# Side-chain substitutions in a nanobody against nitrogen regulatory protein P-II 1

The target was nitrogen regulatory protein P-II 1 from Eubacteriales, a member of a family of nitrogen-signalling proteins. The site was a helical surface mixing small, aliphatic, polar and charged side chains. All structures and outcomes here were computed rather than measured, so every effect on binding is a prediction.

Target sequence: MKKIEAIVRPEQIEILKDALLKAKINGITINQVFGCGNQYGWTEYHRGTEIIMNTLPKVEFKIVVPDDRLEEIISIIVQNSQTGEVGDGKIFVTEVIDCIRIRSGERGNAAL

Starting nanobody, numbered sequentially like the target: QVQLVESGGGSVQAGGSLRLSCAASGYKFKPLTYGWFRQAPGKEREGVAALEYFKKDTYYADSVKGRFTVSLDNAKNTVYLQMNSLKPEDTALYYCAAGNNYLDDFNDESEYAYWGQGTQVTVSA

A model of the two together, with the target as the first chain:
């Protein structure tokens, strides 16, 4: 199993959620977060001073998927969240050794 | 940006076969769906066949089931429409399309983000 943590623009919430639901991904956790990236670095002086001030709102999608669906779900996230501009965000992938459904005690991919 | 280029159109007698090709390029992530549409003169454009890349599901209009086959050559990034037992009513301009989402309705043009220029198929009686 893999955990996908996608940091995306807030404007993309409904588009990305809809695309993931079409892919039968139902266990989606969405957090509102704030990000500060290198795109607002120390190179700005007079106009750039106004850029440095921003910690920007972002949205984090957390999804756990079977290993054989990882590339599919990454493709969906990118194709339904990218604009081509700086600030589109990032996807982080980590290994998940087990998932337990609290209601039933089911484990692994069956608990997804 | 995704670009789609159709080829393989032409003229054939009824009962013949043609294979249409659609070469896809200009993407970093392969489209999730591919569709074939056709438009006969004076008619609305209609969905003919579709393929969902990861799910490997295929869809066909009732008028072409058993005669047409959609397939993908992943190594060549090329989608094919094999058209067998062609009829005069199959005469149309055939379009390749690609989408960023799985399909709710393969005949719905709004589910496809990218379109080719079309290739003419003419079936004589």
């Amino acid at each position: 199993m893999k955990k996908i943590e996608a940091i995306v623009r807030p404007e993309q919430i409904e588009i990305l959620k809809d695309a993931l639901l079409k892919a039968k991904i139902n266990g989606i956790t969405i957090n509102q977060v704030f990000g500060c990236g290198n795109q607002y670095g120390w190179t700005e002086y007079h106009r750039g001073t106004e850029i440095i001030m921003n910690t920007l709102p972002k949205v984090e999608f957390k999804i756990v998927v079977p290993d054989d669906r990882l590339e599919e779900i990454i493709s969906i996230i990118v194709q339904n969240s990218q604009t081509g501009e700086v600030g589109d965000g990032k996807i982080f992938v980590t290994e998940v050794i087990d998932c337990i459904r609290i209601r039933s005690g089911e484990r692994g991919n069956a608990a997804l | 940006q995704v670009q789609l280029v159709e080829s393989g159109g032409g003229s054939v007698q009824a009962g013949g076969s043609l294979r249409l090709s659609c070469a896809a390029s200009g993407y970093k992530f392969k489209p999730l769906t591919y569709g074939w549409f056709r438009q006969a003169p004076g008619k609305e454009r209609e969905g003919v066949a579709a393929l969902e890349y990861f799910k490997k599901d295929t869809y066909y209009a009732d008028s072409v089931k058993g005669r047409f086959t959609v397939s993908l050559d992943n190594a060549k990034n090329t989608v094919y429409l094999q058209m067998n037992s062609l009829k005069p009513e199959d005469t149309a301009l055939y379009y390749c399309a690609a989408g960023n989402n799985y399909l709710d309705d393969f005949n719905d043009e709004s589910e496809y983000a990218y379109w080719g220029q079309g290739t003419q198929v003419t079936v004589s009686a």

Initially, the binder's CDR1 placed F29 against target I74, S75 and V78, and L32 against target I76. In CDR2, F54 lay on target E71, E72 and S75. CDR3 reached target A19, K22, A23, E72, Q79 and N80. All substitutions were in the binder, and the starting design served as the first lead.

1. P31V/F54L was predicted to bind far more weakly. P31 in CDR1 had only grazed target Q79, whereas F54 had covered target E71, E72 and S75. No reliable pose emerged; losing either the flat ring or proline's rigidity could have been responsible.

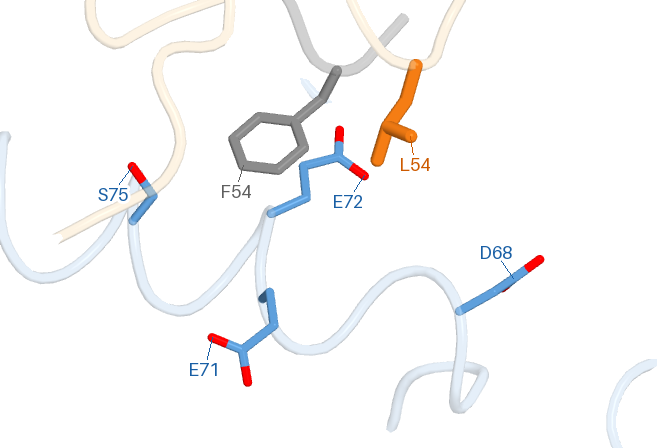
F54L near target E71, E72 and S75, with the old side chain gray, the new one orange and target residues blue. Each close-up shows one of several predicted models, with close polar atoms joined by dashes; the text counts only contacts that most of the models share.

2. Y102Q/E111W was a much poorer predicted binder. In CDR3, Y102 had rested on target A23 and E72, hydrogen-bonding to the latter, while E111 had brushed target K22. The model could not place the variant, perhaps because glutamine lacks tyrosine's broad face.

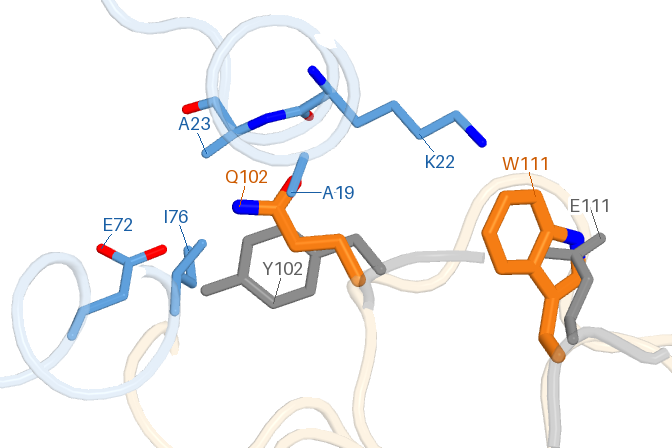
Y102Q/E111W near target K22, A23 and E72.

3. L32R/F54L was predicted to diminish binding sharply, and gave no dependable complex. Arginine put a charge where leucine had met the hydrophobic target I76, and the ring at binder position 54 was again removed.

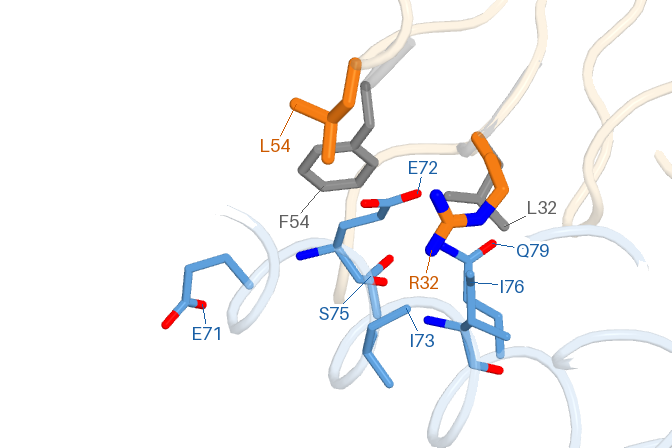
L32R/F54L laid onto the earlier pose, near target E72, S75 and I76.

4. With F29Y/F54Q/Y102V, the modelled interaction got much weaker. Binder position 29 stayed aromatic, but both rings flanking target E72 disappeared. Without a trustworthy pose, their loss remained only a plausible cause.

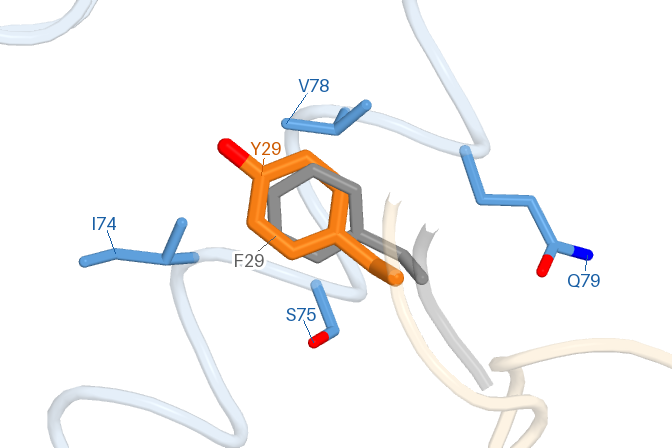
F29Y near target I74, S75, V78 and Q79.

5. F54L/G99D was also a far poorer predicted binder, with no settled placement. G99 in CDR3 had made only marginal contact with target Q79. F54L had now accompanied several different partners with the same result, suggesting that leucine could not replace the ring.

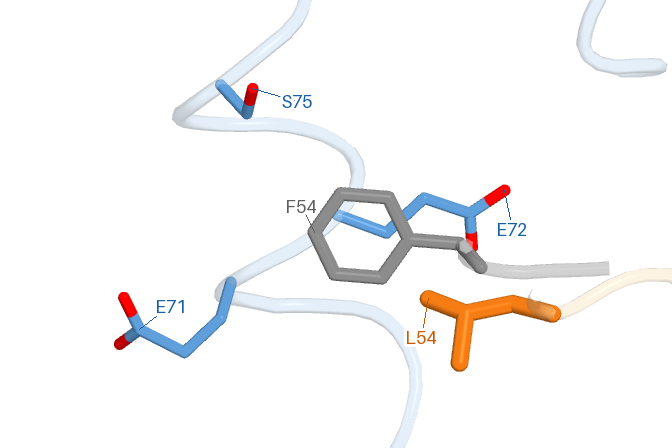
F54L near target E71, E72 and S75.

6. F29Y/L32I/F54Y was predicted to bind more tightly and became the current lead. Y29 retained target I74, S75 and V78 and added Q79, while I32 stayed on target I76. Y54 kept target E72 and S75 but left E71, and binder Y102 gained target I76. Hydroxyl-bearing rings may suit this partly polar surface, although no substitution was isolated.

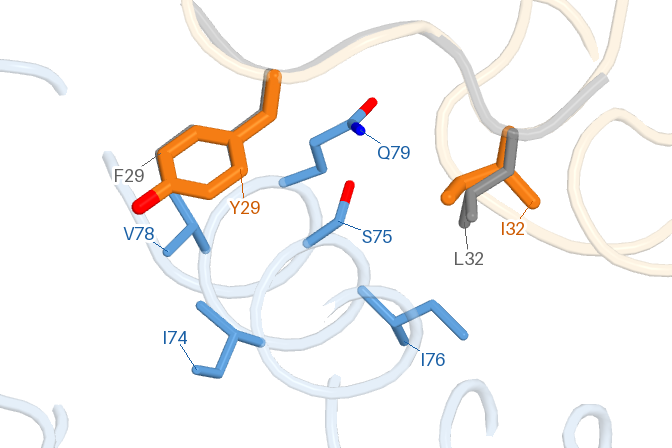
F29Y/L32I near target I74, S75, I76, V78 and Q79.

7. K30R/D104N left predicted binding about the same and was not retained. R30 in CDR1 preserved the backbone hydrogen bond to target Q79, which does not involve its side chain. In CDR3, D104's salt bridge with target K22 dwindled to a glancing contact, suggesting that the bridge was dispensable.

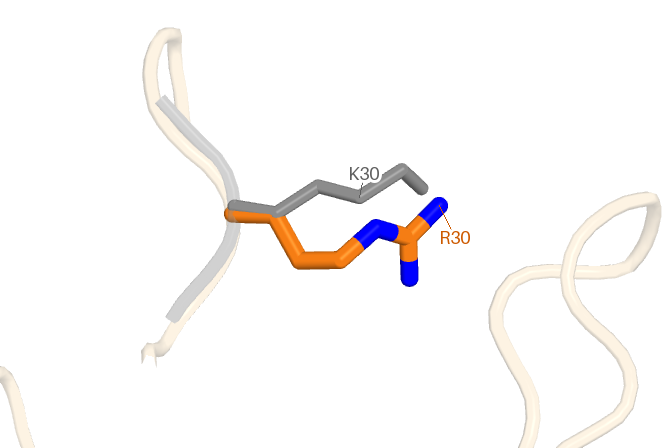
K30R, with no target residue close enough to be drawn.

8. I32N/Y54V/D104P was predicted to diminish binding greatly, leaving the pose unresolved. It set a polar amide where isoleucine had met target I76, removed the ring over target E72 and S75, and constrained the CDR3 backbone. Any of these could have contributed.

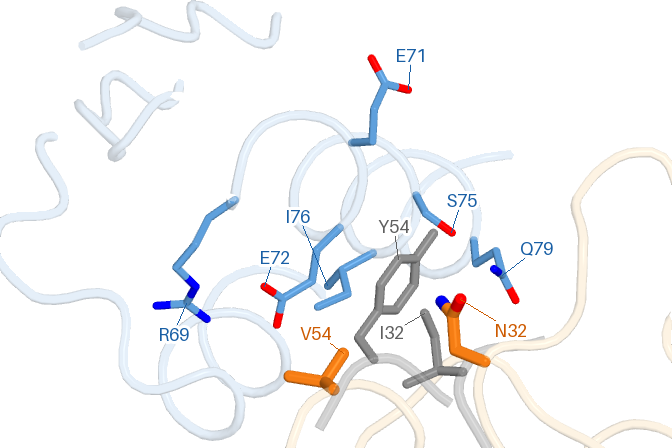
Y54V/I32N laid onto the earlier pose, near target E72, S75 and I76.

9. For Y29K/K55H/E111K, the modelled interaction became far weaker, with no credible pose. Lysine was probably a poor replacement for the ring against target I74 and V78. K55 in CDR2 and E111 had only skimmed target K22, though E111K may have introduced repulsion.

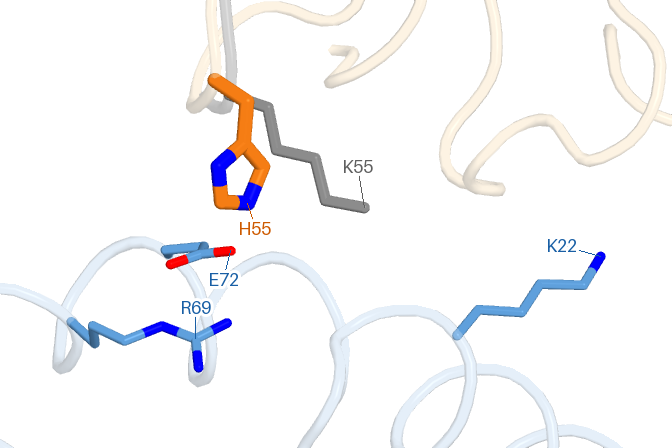
K55H laid onto the earlier pose, near target K22, R69 and E72.

10. N100R/Y102Q was a much poorer predicted binder. In CDR3, R100 kept asparagine's contact with target Q79 and backbone hydrogen bond to target N80. Q102 still touched target A23 and hydrogen-bonded to E72, but lost K22 and I76. Tyrosine's packing therefore seemed to matter beyond its hydrogen bond.

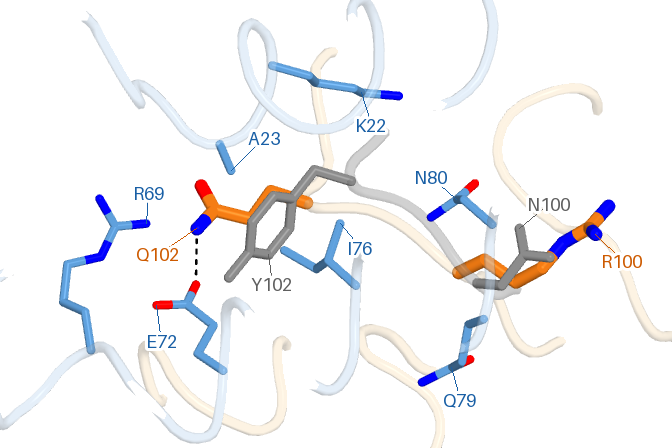
Y102Q/N100R near target K22, A23, E72, I76, Q79 and N80.

11. Y29T/N101E was predicted to bind much more weakly. The small threonine gave up target I74, V78 and Q79 and scarcely reached S75, while E101 in CDR3 left target A19. The binder shifted toward target K24 and R69, losing K30's hydrogen bond to Q79, I32's contact with I76 and Y54's with S75. A new salt bridge from binder D57 to target K24 evidently did not compensate.

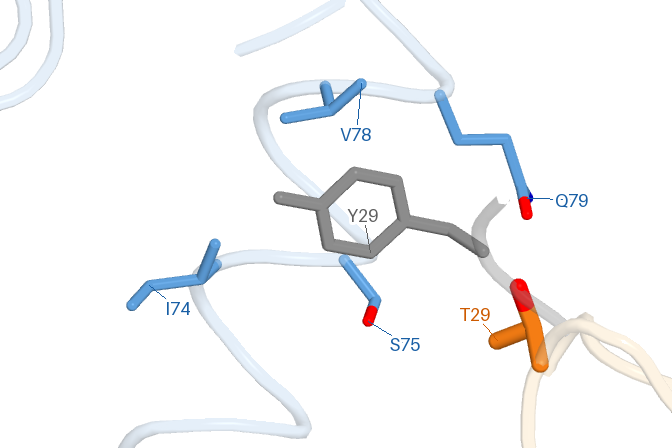
Y29T near target I74, S75, V78 and Q79.

12. Y29I/Y102R was predicted to diminish binding severely, and its position was uncertain. Isoleucine offered hydrophobicity without the reach of Y29. Arginine might pair with target E72, but it also brought positive charge to a position that had touched target K22.

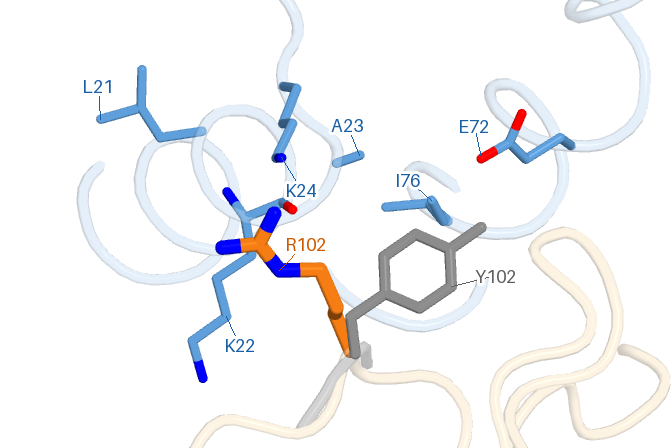
Y102R laid onto the earlier pose, near target K22, A23, E72 and I76.

13. With K55R/Y102N/D104E, the modelled interaction got weaker. R55 contacted target K24, close to the like charges of K24 and R69. N102 retained target K22 and A23 but lost I76 and the E72 hydrogen bond, and E104 touched target K22 without a salt bridge. These changes apparently outweighed binder Y54 regaining target E71 and binder N101 hydrogen-bonding to target N80.

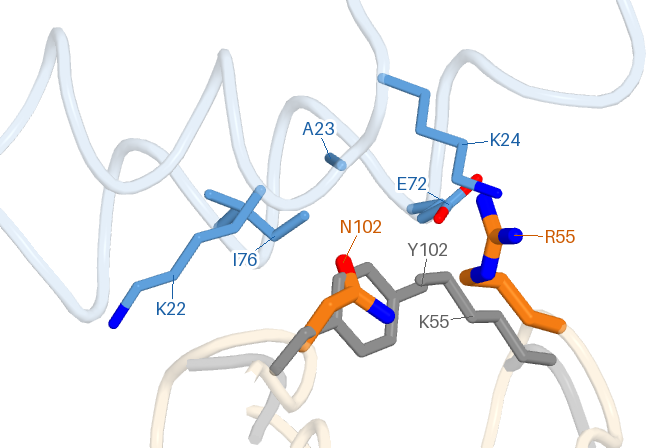
Y102N/K55R near target K22, A23, K24, E72 and I76.

14. Y54L/Y102R was a far poorer predicted binder and yielded no reliable pose. As in design 4, both aromatic side chains around target E72 were removed, consistent with a need for rings there.

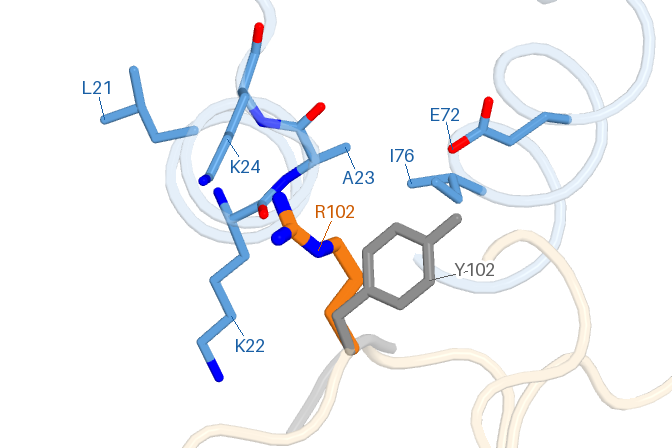
Y102R laid onto the earlier pose, near target K22, A23, E72 and I76.

15. Y29M/I32L/N100F was predicted to bind far more weakly, without a dependable placement. Leucine had already fitted against target I76 in the starting design. Suspicion thus fell on flexible methionine replacing Y29, or on bulky phenylalanine beside the polar target Q79 and N80.

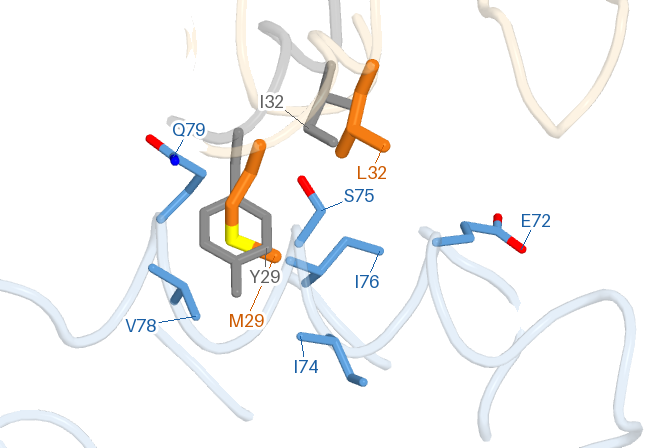
Y29M/I32L near target I74, S75, I76, V78 and Q79.

16. G99M/Y102R made the modelled interaction much weaker, again with no settled pose. Methionine might have crowded the loop near target Q79, but the result also matched both earlier designs carrying Y102R.

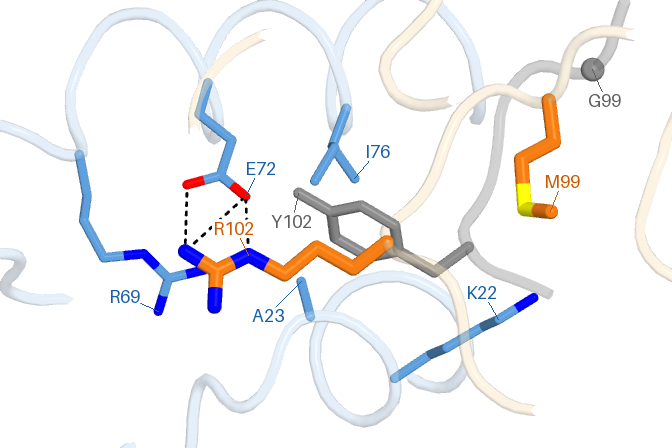
Y102R/G99M near target K22, A23, E72 and I76.

17. K30P/G99A was predicted to boost binding and became the current lead. P30 kept the backbone hydrogen bond to target Q79, which A99, like glycine, only grazed. Binder Y54 regained target E71 and binder E111 formed a salt bridge with target K22, although binder K55 approached the like-charged target R69. The local contacts did not explain the gain; both substitutions restrict backbone motion and may have steadied the loops.

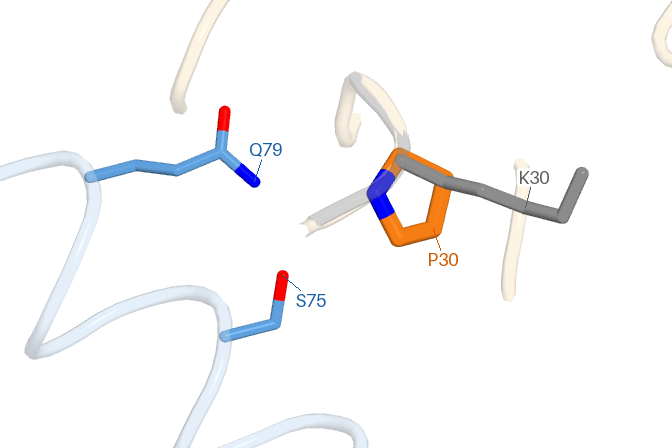
K30P near target S75 and Q79.

18. P30Y/P31H was a much poorer predicted binder. Y30 lost the backbone hydrogen bond to target Q79, H31 made no lasting contact, and binder Y29 also lost Q79. The paired prolines had probably held CDR1 in a suitable shape.

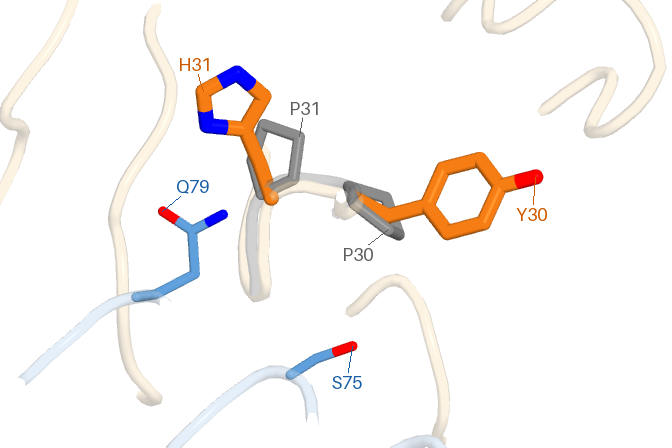
P30Y/P31H near target S75 and Q79.

19. N100R/N101A was predicted to bind more tightly and became the current lead. R100 kept the earlier contacts with target Q79 and N80 and added a hydrogen bond to the Q79 backbone. A101 stayed on target A19 but released K22. Either substitution could have helped, and arginine's presence here suggested that Y102Q had been the liability in design 10.

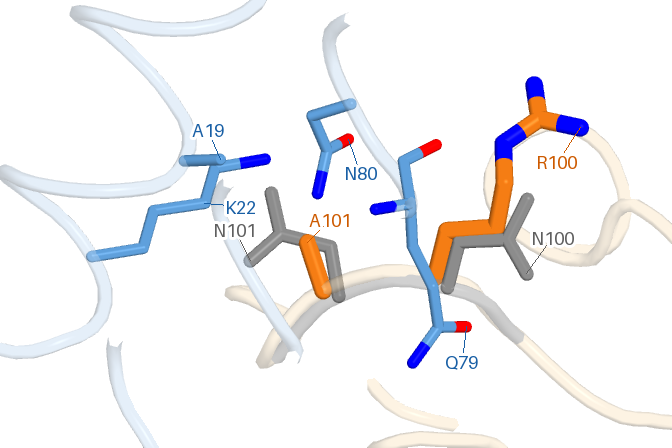
N100R/N101A near target A19, K22, Q79 and N80.

Design 19 was the best overall and a far better predicted binder than the start. It carried F29Y/K30P/L32I/F54Y/G99A/N100R/N101A, and its confidently modelled interface included a hydrogen bond from binder Y54 to target S75.

Final sequence: QVQLVESGGGSVQAGGSLRLSCAASGYKYPPITYGWFRQAPGKEREGVAALEYYKKDTYYADSVKGRFTVSLDNAKNTVYLQMNSLKPEDTALYYCAAARAYLDDFNDESEYAYWGQGTQVTVSA

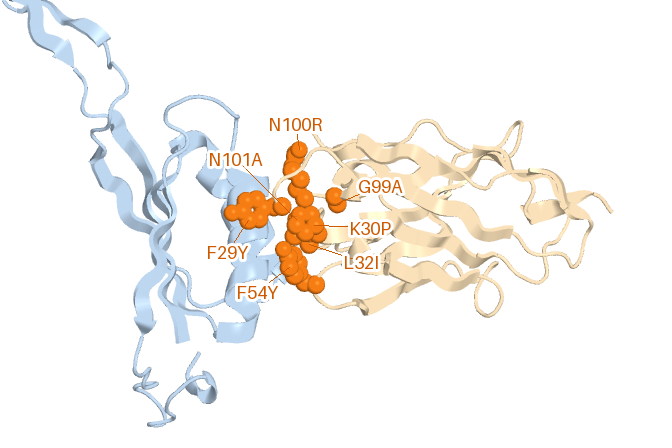
The final complex, with the target pale blue, the binder pale orange and side chains differing from the start as orange spheres.

The predictions favored three aromatic binder residues: Y29 against target I74, S75, V78 and Q79; Y54 across target E71, E72 and S75; and Y102 spanning target K22, A23, E72 and I76. They also favored an aliphatic residue at binder position 32 against target I76, and backbone hydrogen bonds to target Q79 and N80. Prolines at binder positions 30 and 31, alanines at 99 and 101, and arginine at 100 suited this arrangement, though their effects were never separated. The predictions disfavored every design that replaced one of the three rings with a non-aromatic side chain, and those with a polar or charged residue at 32. Extra positive charge near target K22, K24 and R69 also appeared best avoided.